# Side-chain replacements in a nanobody against an AlpA family regulator

The target is an AlpA family transcriptional regulator from Chromatiaceae, possibly a single domain of it.

Target sequence: MPTCVLRLRTVLERTGYSRSGLYARIAAGLLPRPIALGARAAAWPEHDIDAVLAAMIRGATDDELRSLVSDIHARRSNFGLGANPRALATTNVSAAQETPARLRTG

Starting nanobody, numbered sequentially rather than by an antibody scheme: EVQLVESGGGLVQTGGSLRLSCTASGSTFFTLIMGWYRQVPGTQYELVAGILNGGTTIYEDSVKGRFTISRDNAKNTLYLQMNSLKPEDTGMYYCAGLDPSKDKFSWGQGTQVTVSS

Predicted structure:
């Protein structure tokens, strides 16, 4: 599948953060870092942003979000593909499963 | 602040269909990520289906292929088309909206779905 990437403006629109708020969340490990597109462009794979947003609507805690973001970054380290395969666990287990009990009914 | 009102619940036979609607008023609808939660009697609340503001949808495994979530930003309305309903789908269904930057959920009052055998 082709990879869709999002520039900063789109990420701000979809998350609702200010620029400074977005980078504070990245520093806290709650959103993934961008990837470089050439010398001066930064972007986020859309599926990485979607994965975090999906975890949030499922009620993920900050610790669960940090774990998800760490998994995202680890997958990017293996993005160099088969030249240097790492024996990392696959992440298709339900590591991002939320608990509905964190959510209040109105 | 967002106010959410669900409708479309009811009684239906096994194998039947229902379409739930959720109308939002107040804040900017298009900035929310939205979903349908349900509480089946004797269970905890679970996300049945979600739709991100970029359009990506997510589904609980037990409803994939049977339920379809959609949104109409012009009408501030979220939909859940539920096909091939089973008795285990019986429960109270809640529309939920999340503003990610505020880490704040908004909830409706719920609409009852009852699937008779």
């Amino acid at each position: 599948m082709p990879t869709c990437v999002l520039r900063l403006r789109t990420v701000l629109e979809r998350t609702g953060y200010s620029r400074s708020g977005l980078y504070a969340r990245i520093a806290a490990g709650l959103l993934p870092r961008p990837i470089a597109l050439g010398a001066r462009a930064a972007a986020w794979p859309e599926h990485d942003i979607d994965a975090v947003l999906a975890a949030m609507i499922r009620g993920a805690t900050d610790d669960e979000l940090r774990s998800l973001v760490s998994d995202i970054h680890a997958r990017r380290s293996n993005f160099g593909l088969g030249a240097n395969p790492r024996a990392l666990a696959t992440t298709n287990v339900s590591a991002a499963q939320e608990t509905p009990a964190r959510l209040r009914t109105g | 602040e967002v106010q959410l009102v669900e409708s479309g619940g009811g009684l239906v036979q096994t194998g039947g269909s229902l379409r739930l609607s959720c109308t939002a008023s107040g804040s900017t609808f298009f900035t929310l990520i939205m979903g349908w939660y349900r509480q089946v009697p004797g269970t905890q609340y679970e996300l049945v289906a979600g739709i991100l503001n970029g359009g990506t949808t997510i589904y609980e495994d037990s409803v994939k292929g049977r339920f379809t979530i959609s949104r109409d930003n012009a009408k501030n309305t979220l939909y859940l088309q539920m096909n091939s309903l089973k008795p285990e789908d019986t429960g109270m269904y809640y529309c939920a909206g999340l503003d990610p930057s505020k880490d704040k959920f908004s909830w409706g009052q719920g609409t009852q779905v009852t699937v008779s055998s």

Every structure and every statement about binding here comes from computation, not measurement.

## Trial 1: positions 30 and 33

The nanobody received arginine in place of Phe30 and methionine in place of Ile33, both in CDR1. Phe30 had made no steady contact, while Ile33 lay against target Leu53 and Ile57.

Predicted binding improved relative to the starting design, and the variant became the running best. Met33 covered the same residues, Arg30 found no steady partner, and binder Leu52 gained target Ala54. Flexible methionine may fit this hydrophobic helix surface better, though neither replacement was tested alone.

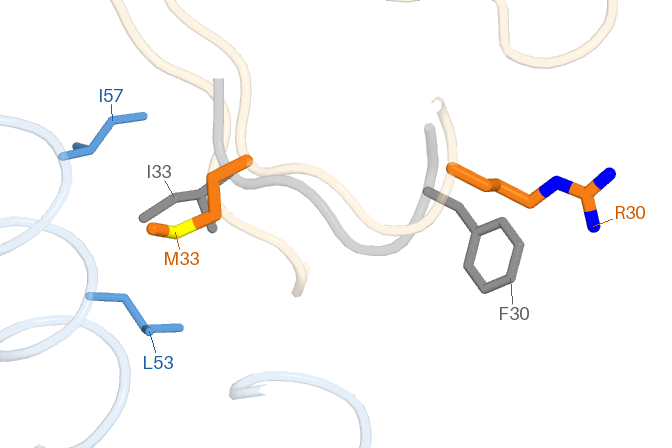
Methionine in place of Ile33 and arginine in place of Phe30, with old side chains gray, new ones orange, and target Leu53 and Ile57 blue. Each close-up shows one of several predicted models, with close polar atoms joined by dashes; some don't hold up in repeat predictions, and the text doesn't count them.

## Trial 2: positions 33 and 56

This variant had isoleucine in place of Met33 and glutamate in place of Thr56. Met33 had rested on target Leu53 and Ile57, and Thr56, in CDR2, had hydrogen-bonded to target Asp50.

The predicted outcome was a large loss of binding, and the pair was dropped. No reliable complex emerged. Glutamate probably contributed by replacing a hydrogen-bond donor with a negative charge beside the negative Asp50.

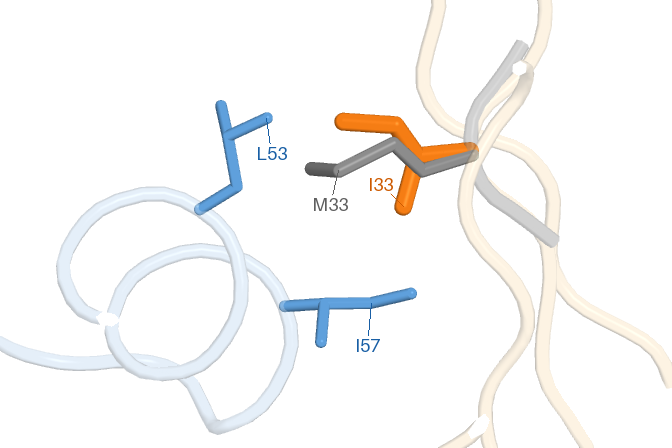
Isoleucine in place of Met33, overlaid on the earlier pose near target Leu53 and Ile57.

## Trial 3: positions 51 and 58

CDR2 took leucine in place of Ile51 and proline in place of Ile58. Ile51 had only grazed target Ile57, whereas Ile58 sat against target Ala54.

Next to the running best, this variant was predicted to bind far worse and was discarded. Its position on the target was uncertain. Proline lacks a backbone NH and may have distorted the strand that presents this side of CDR2.

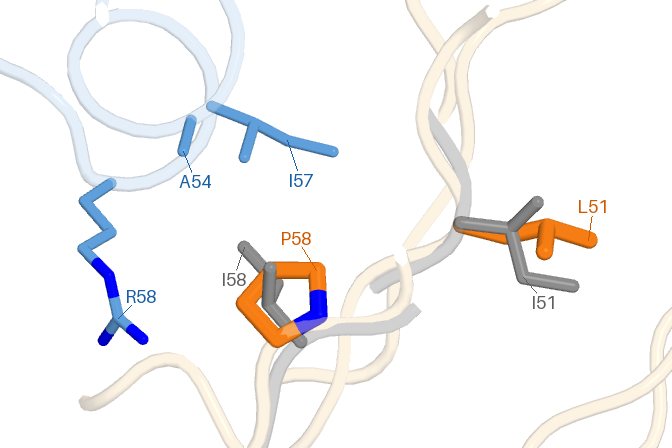
Proline in place of Ile58 and leucine in place of Ile51, overlaid on the earlier pose by target Ala54, Ile57 and Arg58.

## Trial 4: positions 98 and 103

CDR3 received tryptophan in place of both Leu98 and Asp103. Leu98 had touched target Met56, and Asp103 had formed a salt bridge with target Arg102.

With these replacements, modelled binding was reduced, so neither was kept. Trp98 met target Ile57, and Trp103 reached target Tyr17, Met56 and Pro100. However, the pose shifted, the salt bridge disappeared, and the binder's own Pro100 left target Thr15, Leu53 and Met56. The bulky rings seem to have displaced useful packing.

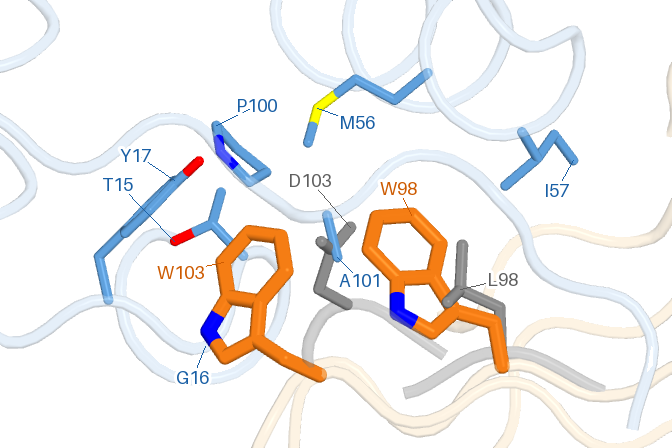
Tryptophan in place of Asp103 and Leu98, with the old binder overlaid on the new pose near target Tyr17, Met56 and Ile57.

## Trial 5: positions 32 and 33

CDR1 took isoleucine in place of both Leu32, which had no steady contact, and Met33, which lay on target Leu53 and Ile57.

The computed verdict was weaker binding, and the running best stood. Ile33 kept the same partners and Ile32 found none. Binder Ile58 and Leu98 gained packing, but binder Asn53 lost its packing on target Arg14. The result fits a preference for methionine at 33 without isolating it.

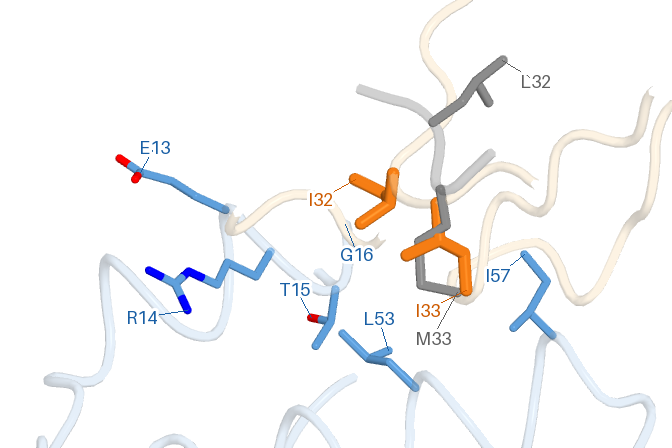
Isoleucine in place of Met33 and Leu32, shown with target Arg14, Leu53 and Ile57.

## Trial 6: positions 52 and 59

The replacements were glutamine in place of Leu52 and histidine in place of Tyr59, in CDR2. Leu52 had nestled against target Asp50, Leu53 and Ala54, while Tyr59 only brushed target Arg58.

The outcome was a steep predicted loss of binding, and both were rejected. The model could not place the nanobody with confidence. A polar amide probably suits this largely nonpolar spot poorly, since burying it costs hydrogen bonds to water.

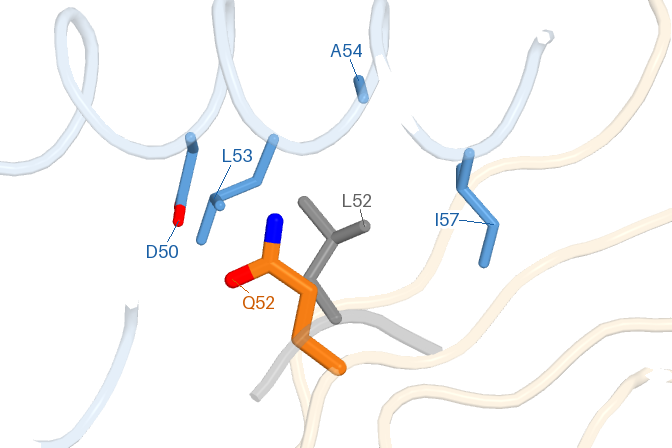
Glutamine in place of Leu52, overlaid on the earlier pose beside target Asp50, Leu53, Ala54 and Ile57.

## Trial 7: positions 101 and 103

CDR3 received isoleucine in place of both Ser101 and Asp103. Ser101 had shared a backbone hydrogen bond with target Thr15 and touched target Gly16 and Tyr17. Asp103 had paired with target Arg102.

This variant was expected to bind worse than the running best and was set aside. Ile101 retained only Gly16, and Ile103 merely skimmed Tyr17 and Met56. Binder Pro100 also lost its packing. Added hydrophobicity apparently did not repay the lost polar contacts and loop fit.

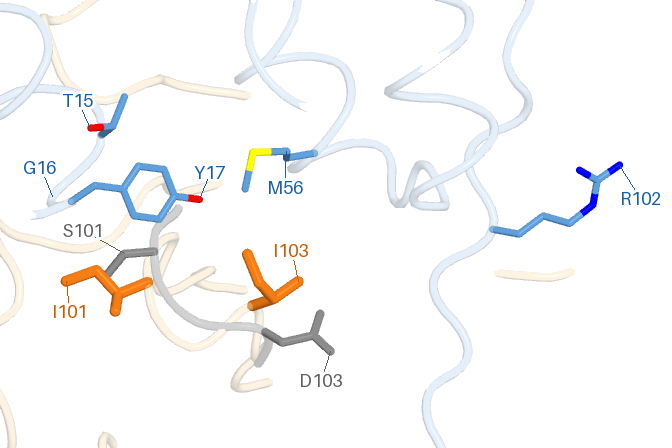
Isoleucine in place of Ser101 and Asp103, near target Thr15, Gly16, Tyr17, Met56 and Arg102.

## Trial 8: positions 99 and 102

This trial put serine in place of Asp99 and glutamate in place of Lys102, in CDR3. Asp99 had lightly touched target Thr15 and Gly16, and Lys102 had no steady partner.

With both applied, predicted binding was about maintained, and the running best was retained. Neither new residue made steady contact. These side chains seem peripheral, which would explain why even a charge reversal mattered little.

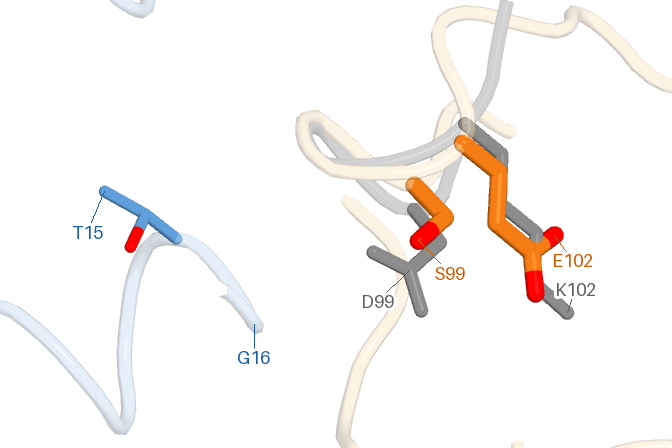
Serine in place of Asp99 and glutamate in place of Lys102, with target Thr15 and Gly16.

## Trial 9: positions 53 and 58

CDR2 took histidine in place of Asn53 and valine in place of Ile58. Asn53 had leaned on target Arg14 and hydrogen-bonded to its backbone, and Ile58 had covered target Ala54.

Predicted binding weakened sharply relative to the running best, and neither was adopted. His53 preserved the Arg14 contacts, but the shorter Val58 scarcely reached Ala54. Binder Pro100 and Ser101 also lost their hold on target Thr15. Small local changes may thus have loosened another loop.

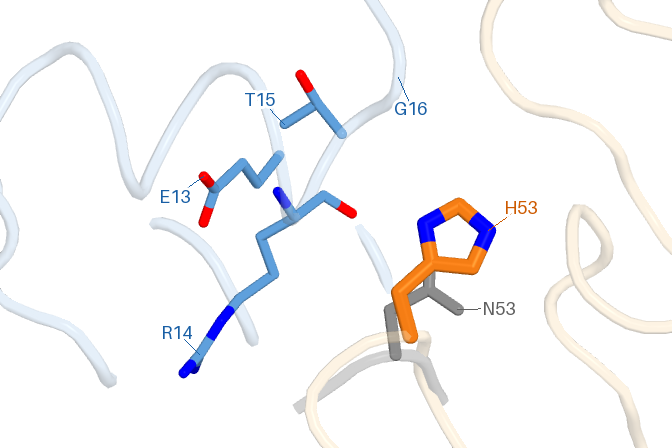
Histidine in place of Asn53, beside target Glu13, Arg14, Thr15 and Gly16.

## Trial 10: positions 58 and 101

The variant carried serine in place of Ile58 and tyrosine in place of Ser101. Ile58 had packed against target Ala54, while Ser101 lay along target Thr15, Gly16 and Tyr17, bonded to the Thr15 backbone.

The computed outcome was a large loss of binding, and the variant was abandoned. It yielded no dependable pose. Serine removes nonpolar bulk, and tyrosine may crowd the target loop, so either could be responsible.

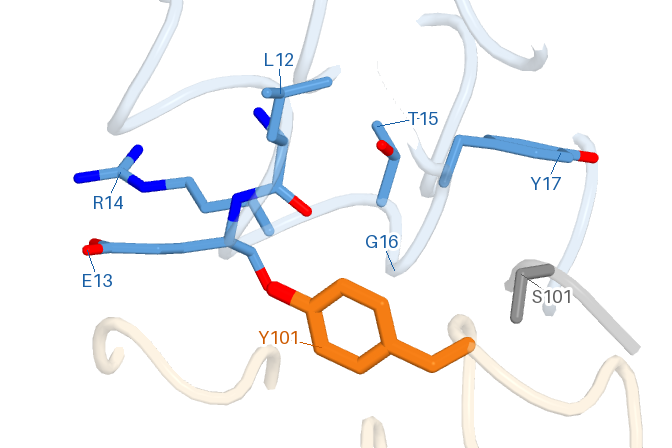
Tyrosine in place of Ser101, overlaid on the earlier pose along target Thr15, Gly16 and Tyr17.

## Trial 11: positions 100 and 103

CDR3 received alanine in place of Pro100 and threonine in place of Asp103. Pro100 had contacted target Thr15, Leu53 and Met56, and Asp103 had bridged to target Arg102.

This variant was predicted to bind about as well as the running best, which stayed. Ala100 kept Thr15 and Met56 and made a backbone hydrogen bond to target Tyr17. Thr103 barely reached the target, and binder Met33 lost target Ile57. A small residue apparently suffices at 100, and the salt bridge looks dispensable.

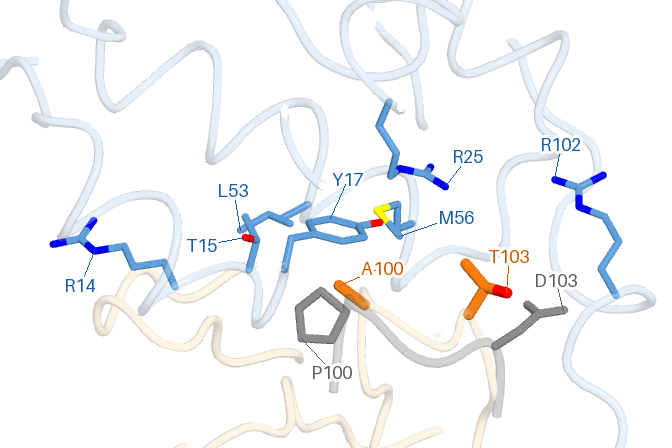
Alanine in place of Pro100 and threonine in place of Asp103, with target Thr15, Tyr17, Met56 and Arg102.

## Trial 12: positions 53 and 105

Next came leucine in place of Asn53 in CDR2 and tryptophan in place of Phe105 in CDR3. Asn53 had touched target Arg14 and bonded to its backbone. Phe105 had rested on target Ile57, Arg102 and Leu103.

With these applied, modelled binding was enhanced, making this the running best. Binder Leu53 packed on Arg14 without the hydrogen bond, and Trp105 retained only Ile57. Binder Leu47, Leu52 and Ile58 also closed onto Ile57. Better burial of that hydrophobic residue may have outweighed the losses, which included Ser101's backbone bond to target Thr15.

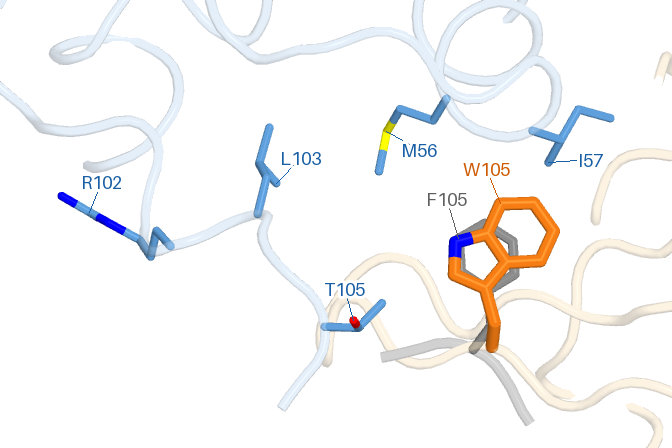
Tryptophan in place of Phe105, near target Met56, Ile57, Arg102 and Leu103.

## Trial 13: positions 54 and 100

The nanobody took tryptophan in place of Gly54 in CDR2 and histidine in place of Pro100 in CDR3. Gly54 had grazed target Arg14, and the Pro100 backbone had hydrogen-bonded to target Tyr17.

The prediction was much weaker binding, so the running best held. Trp54 reached target Leu6, Arg14, Ile49 and Leu53, while His100 bonded to the target's Thr15 backbone and touched Tyr17 and Met56. The pose shifted, and binder Leu53 lost target Arg14. Enlarging both positions may have prevented the loops from seating together.

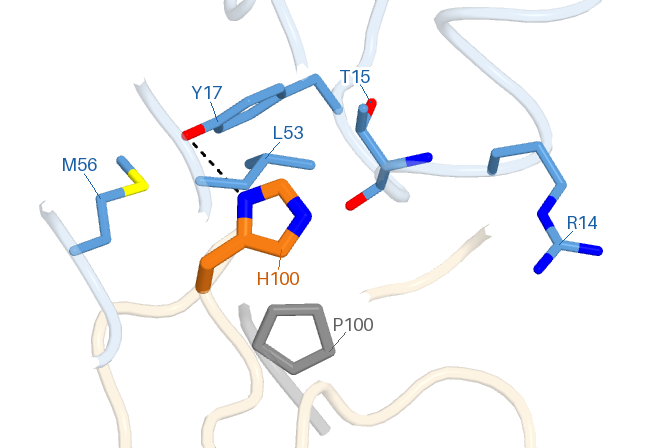
Histidine in place of Pro100, among target Thr15, Tyr17 and Met56.

## Trial 14: positions 52 and 100

This variant had phenylalanine in place of Leu52 and tyrosine in place of Pro100. Leu52 had lain against target Asp50, Leu53 and Ile57, and Pro100 had bonded through its backbone to target Tyr17.

The expected outcome was a severe loss of binding, and both were discarded. No convincing arrangement was found. Aromatic rings may be too large for these closely fitted sites, in line with alanine being tolerated at 100 while the histidine variant suffered.

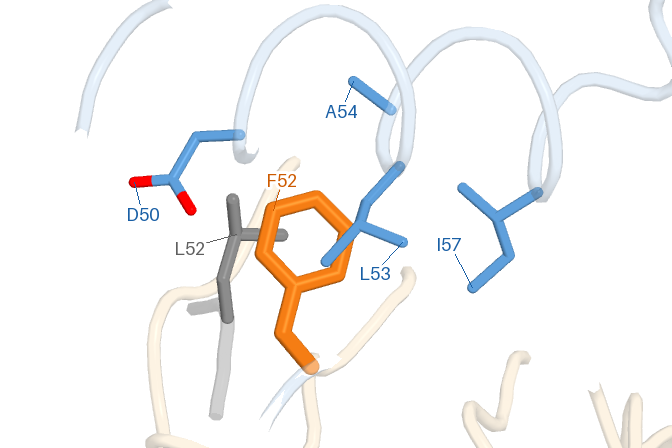
Phenylalanine in place of Leu52, near target Asp50, Leu53, Ala54 and Ile57.

## Trial 15: positions 53 and 101

The binder received proline in place of both Leu53, which had touched target Arg14, and Ser101, which had touched target Tyr17.

Next to the running best, the variant was predicted to bind about equally well and was not carried forward. Pro53 contacted target Arg14 and Leu53, and Pro101 covered target Gly16 and Tyr17. These gains may have offset lost packing by binder Leu52 and Thr56 and the loss of Pro100's backbone bond.

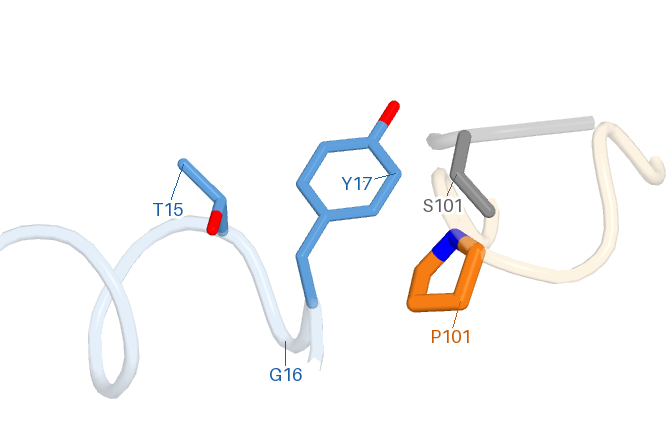
Proline in place of Ser101, beside target Thr15, Gly16 and Tyr17.

## Trial 16: positions 33 and 56

The replacements were proline in place of Met33 and serine in place of Thr56. Met33 had spanned target Leu53 and Ile57, and Thr56 had both packed against and hydrogen-bonded to target Asp50.

With this pair, computed binding was greatly reduced, and it was rejected. Pro33 reached only Ile57, Ser56 made no steady contact, and binder Pro100 lost its bond to target Tyr17. Keeping a hydroxyl did not preserve the Asp50 bond, perhaps because threonine's methyl group helps orient it.

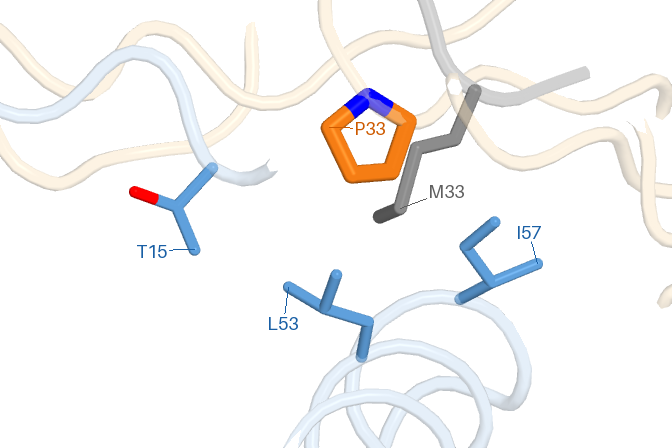
Proline in place of Met33, with target Thr15, Leu53 and Ile57.

## Trial 17: positions 50 and 53

CDR2 took threonine in place of Gly50 and methionine in place of Leu53. Gly50 had just brushed target Ile57, and binder Leu53 had rested on target Arg14.

Predicted binding fell far below the running best, which remained unchanged. The complex could not be modelled confidently, so contacts offer no explanation. One possibility is that the crowded surroundings of Ile57 leave no room for a side chain at 50.

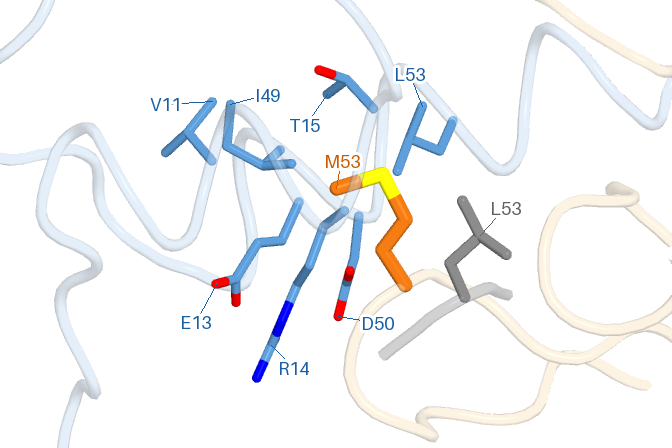
Methionine in place of Leu53, overlaid on the earlier pose near target Arg14, Thr15 and Leu53.

## Trial 18: positions 31 and 54

The variant carried asparagine in place of Thr31 in CDR1 and tryptophan in place of Gly54 in CDR2. Thr31 had lacked steady contacts, and Gly54 had barely met target Arg14.

The predicted outcome was a gain in binding, and this became the running best. In a shifted pose, Asn31 hydrogen-bonded to the backbone of target Glu13 and Arg14. Trp54 spread across target Leu6, Thr10, Val11, Arg14, Ile49 and Leu53, and binder Leu53 gained a backbone bond to Arg14. The ring probably filled an unused, largely hydrophobic patch. Its different fate in trial 13 suggests that His100 was harmful there, that Asn31 helped here, or both.

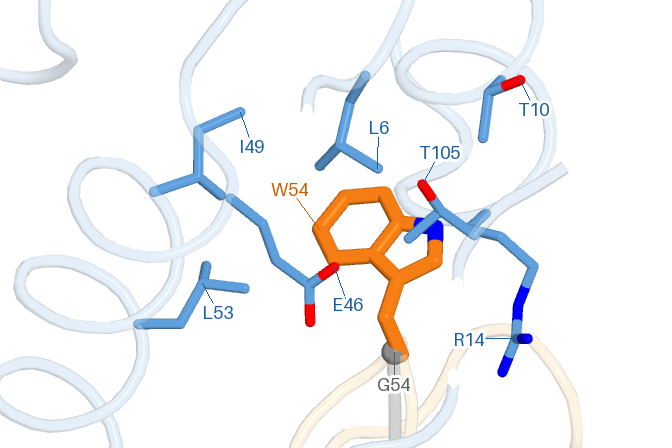
Tryptophan in place of Gly54, with the old binder overlaid on the new pose near target Leu6, Thr10, Arg14, Ile49 and Leu53.

## Trial 19: positions 59 and 101

This trial put threonine in place of Tyr59 and proline in place of Ser101. Tyr59 had skimmed target Arg58, and Ser101 had lain against target Gly16 and Tyr17.

The variant was modelled to bind worse than the running best and was dropped. Pro101 kept the same partners, and Thr59 had none. The pose moved, Asn31 lost its bonds to the target backbone, and binder Leu52 left target Ala54. Since Pro101 was tolerated in trial 15, the cause may be Thr59 or proline's fit in the newer pose.

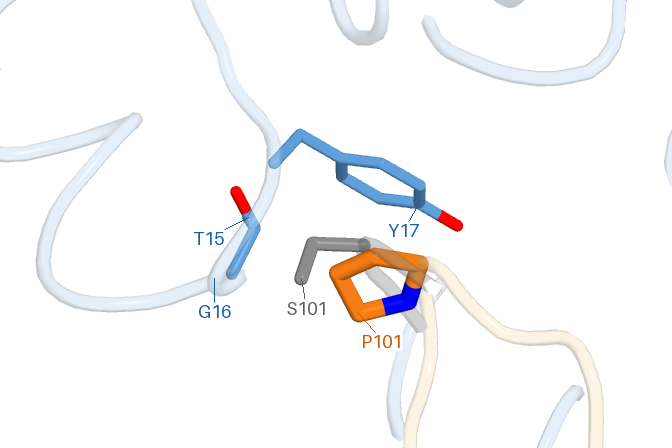
Proline in place of Ser101, next to target Thr15, Gly16 and Tyr17.

## The overall best design

The trial 18 design was the overall best, predicted to bind far better than the start, with a confidently modelled interface. It carried Arg30 and Met33 from trial 1, Leu53 and Trp105 from trial 12, and Asn31 and Trp54 from trial 18.

Final sequence: EVQLVESGGGLVQTGGSLRLSCTASGSTFRNLMMGWYRQVPGTQYELVAGILLWGTTIYEDSVKGRFTISRDNAKNTLYLQMNSLKPEDTGMYYCAGLDPSKDKWSWGQGTQVTVSS

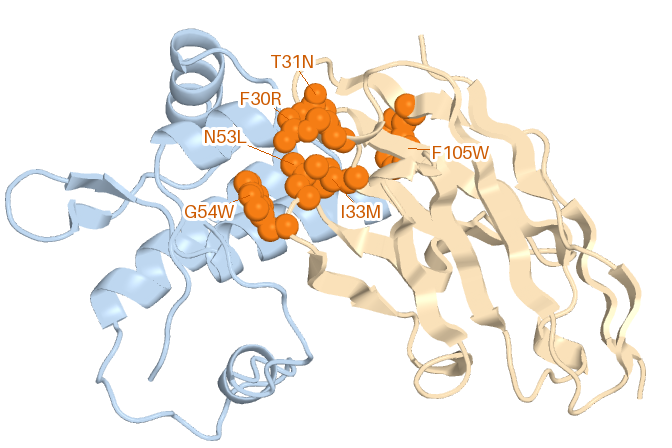
The whole final complex, with the target pale blue, the binder pale orange, and side chains that differ from the start as orange spheres.

## What this target wants

The predictions favor hydrophobic coverage of the target helix bearing Leu53, Ala54, Met56 and Ile57. Binder Met33, Leu47, Leu52, Ile58, Leu98 and Trp105 supplied it, and a large ring at 54 extended it toward target Leu6, Val11 and Ile49.

Around that core, they favor hydrogen bonds: binder Asn31 to the backbone of target Glu13 and Arg14, framework Tyr37 to the Ile57 backbone, and Thr56 to Asp50. Compact residues at binder positions 100 and 101 suited the target's Thr15 to Tyr17 stretch. Charge mattered little at binder positions 99 and 102, and Arg30 remains an uncertain asset, since its backbone bonded to target Arg14 but their like charges lay close.

Although every replacement was tested in a pair, the predictions argue against a negative charge facing target Asp50, polar or aromatic residues at binder position 52, shorter side chains at 58, rings larger than proline's at 100, and proline at 33. Above all, they favor adding bulk where the target has room, without disturbing the packing already in place.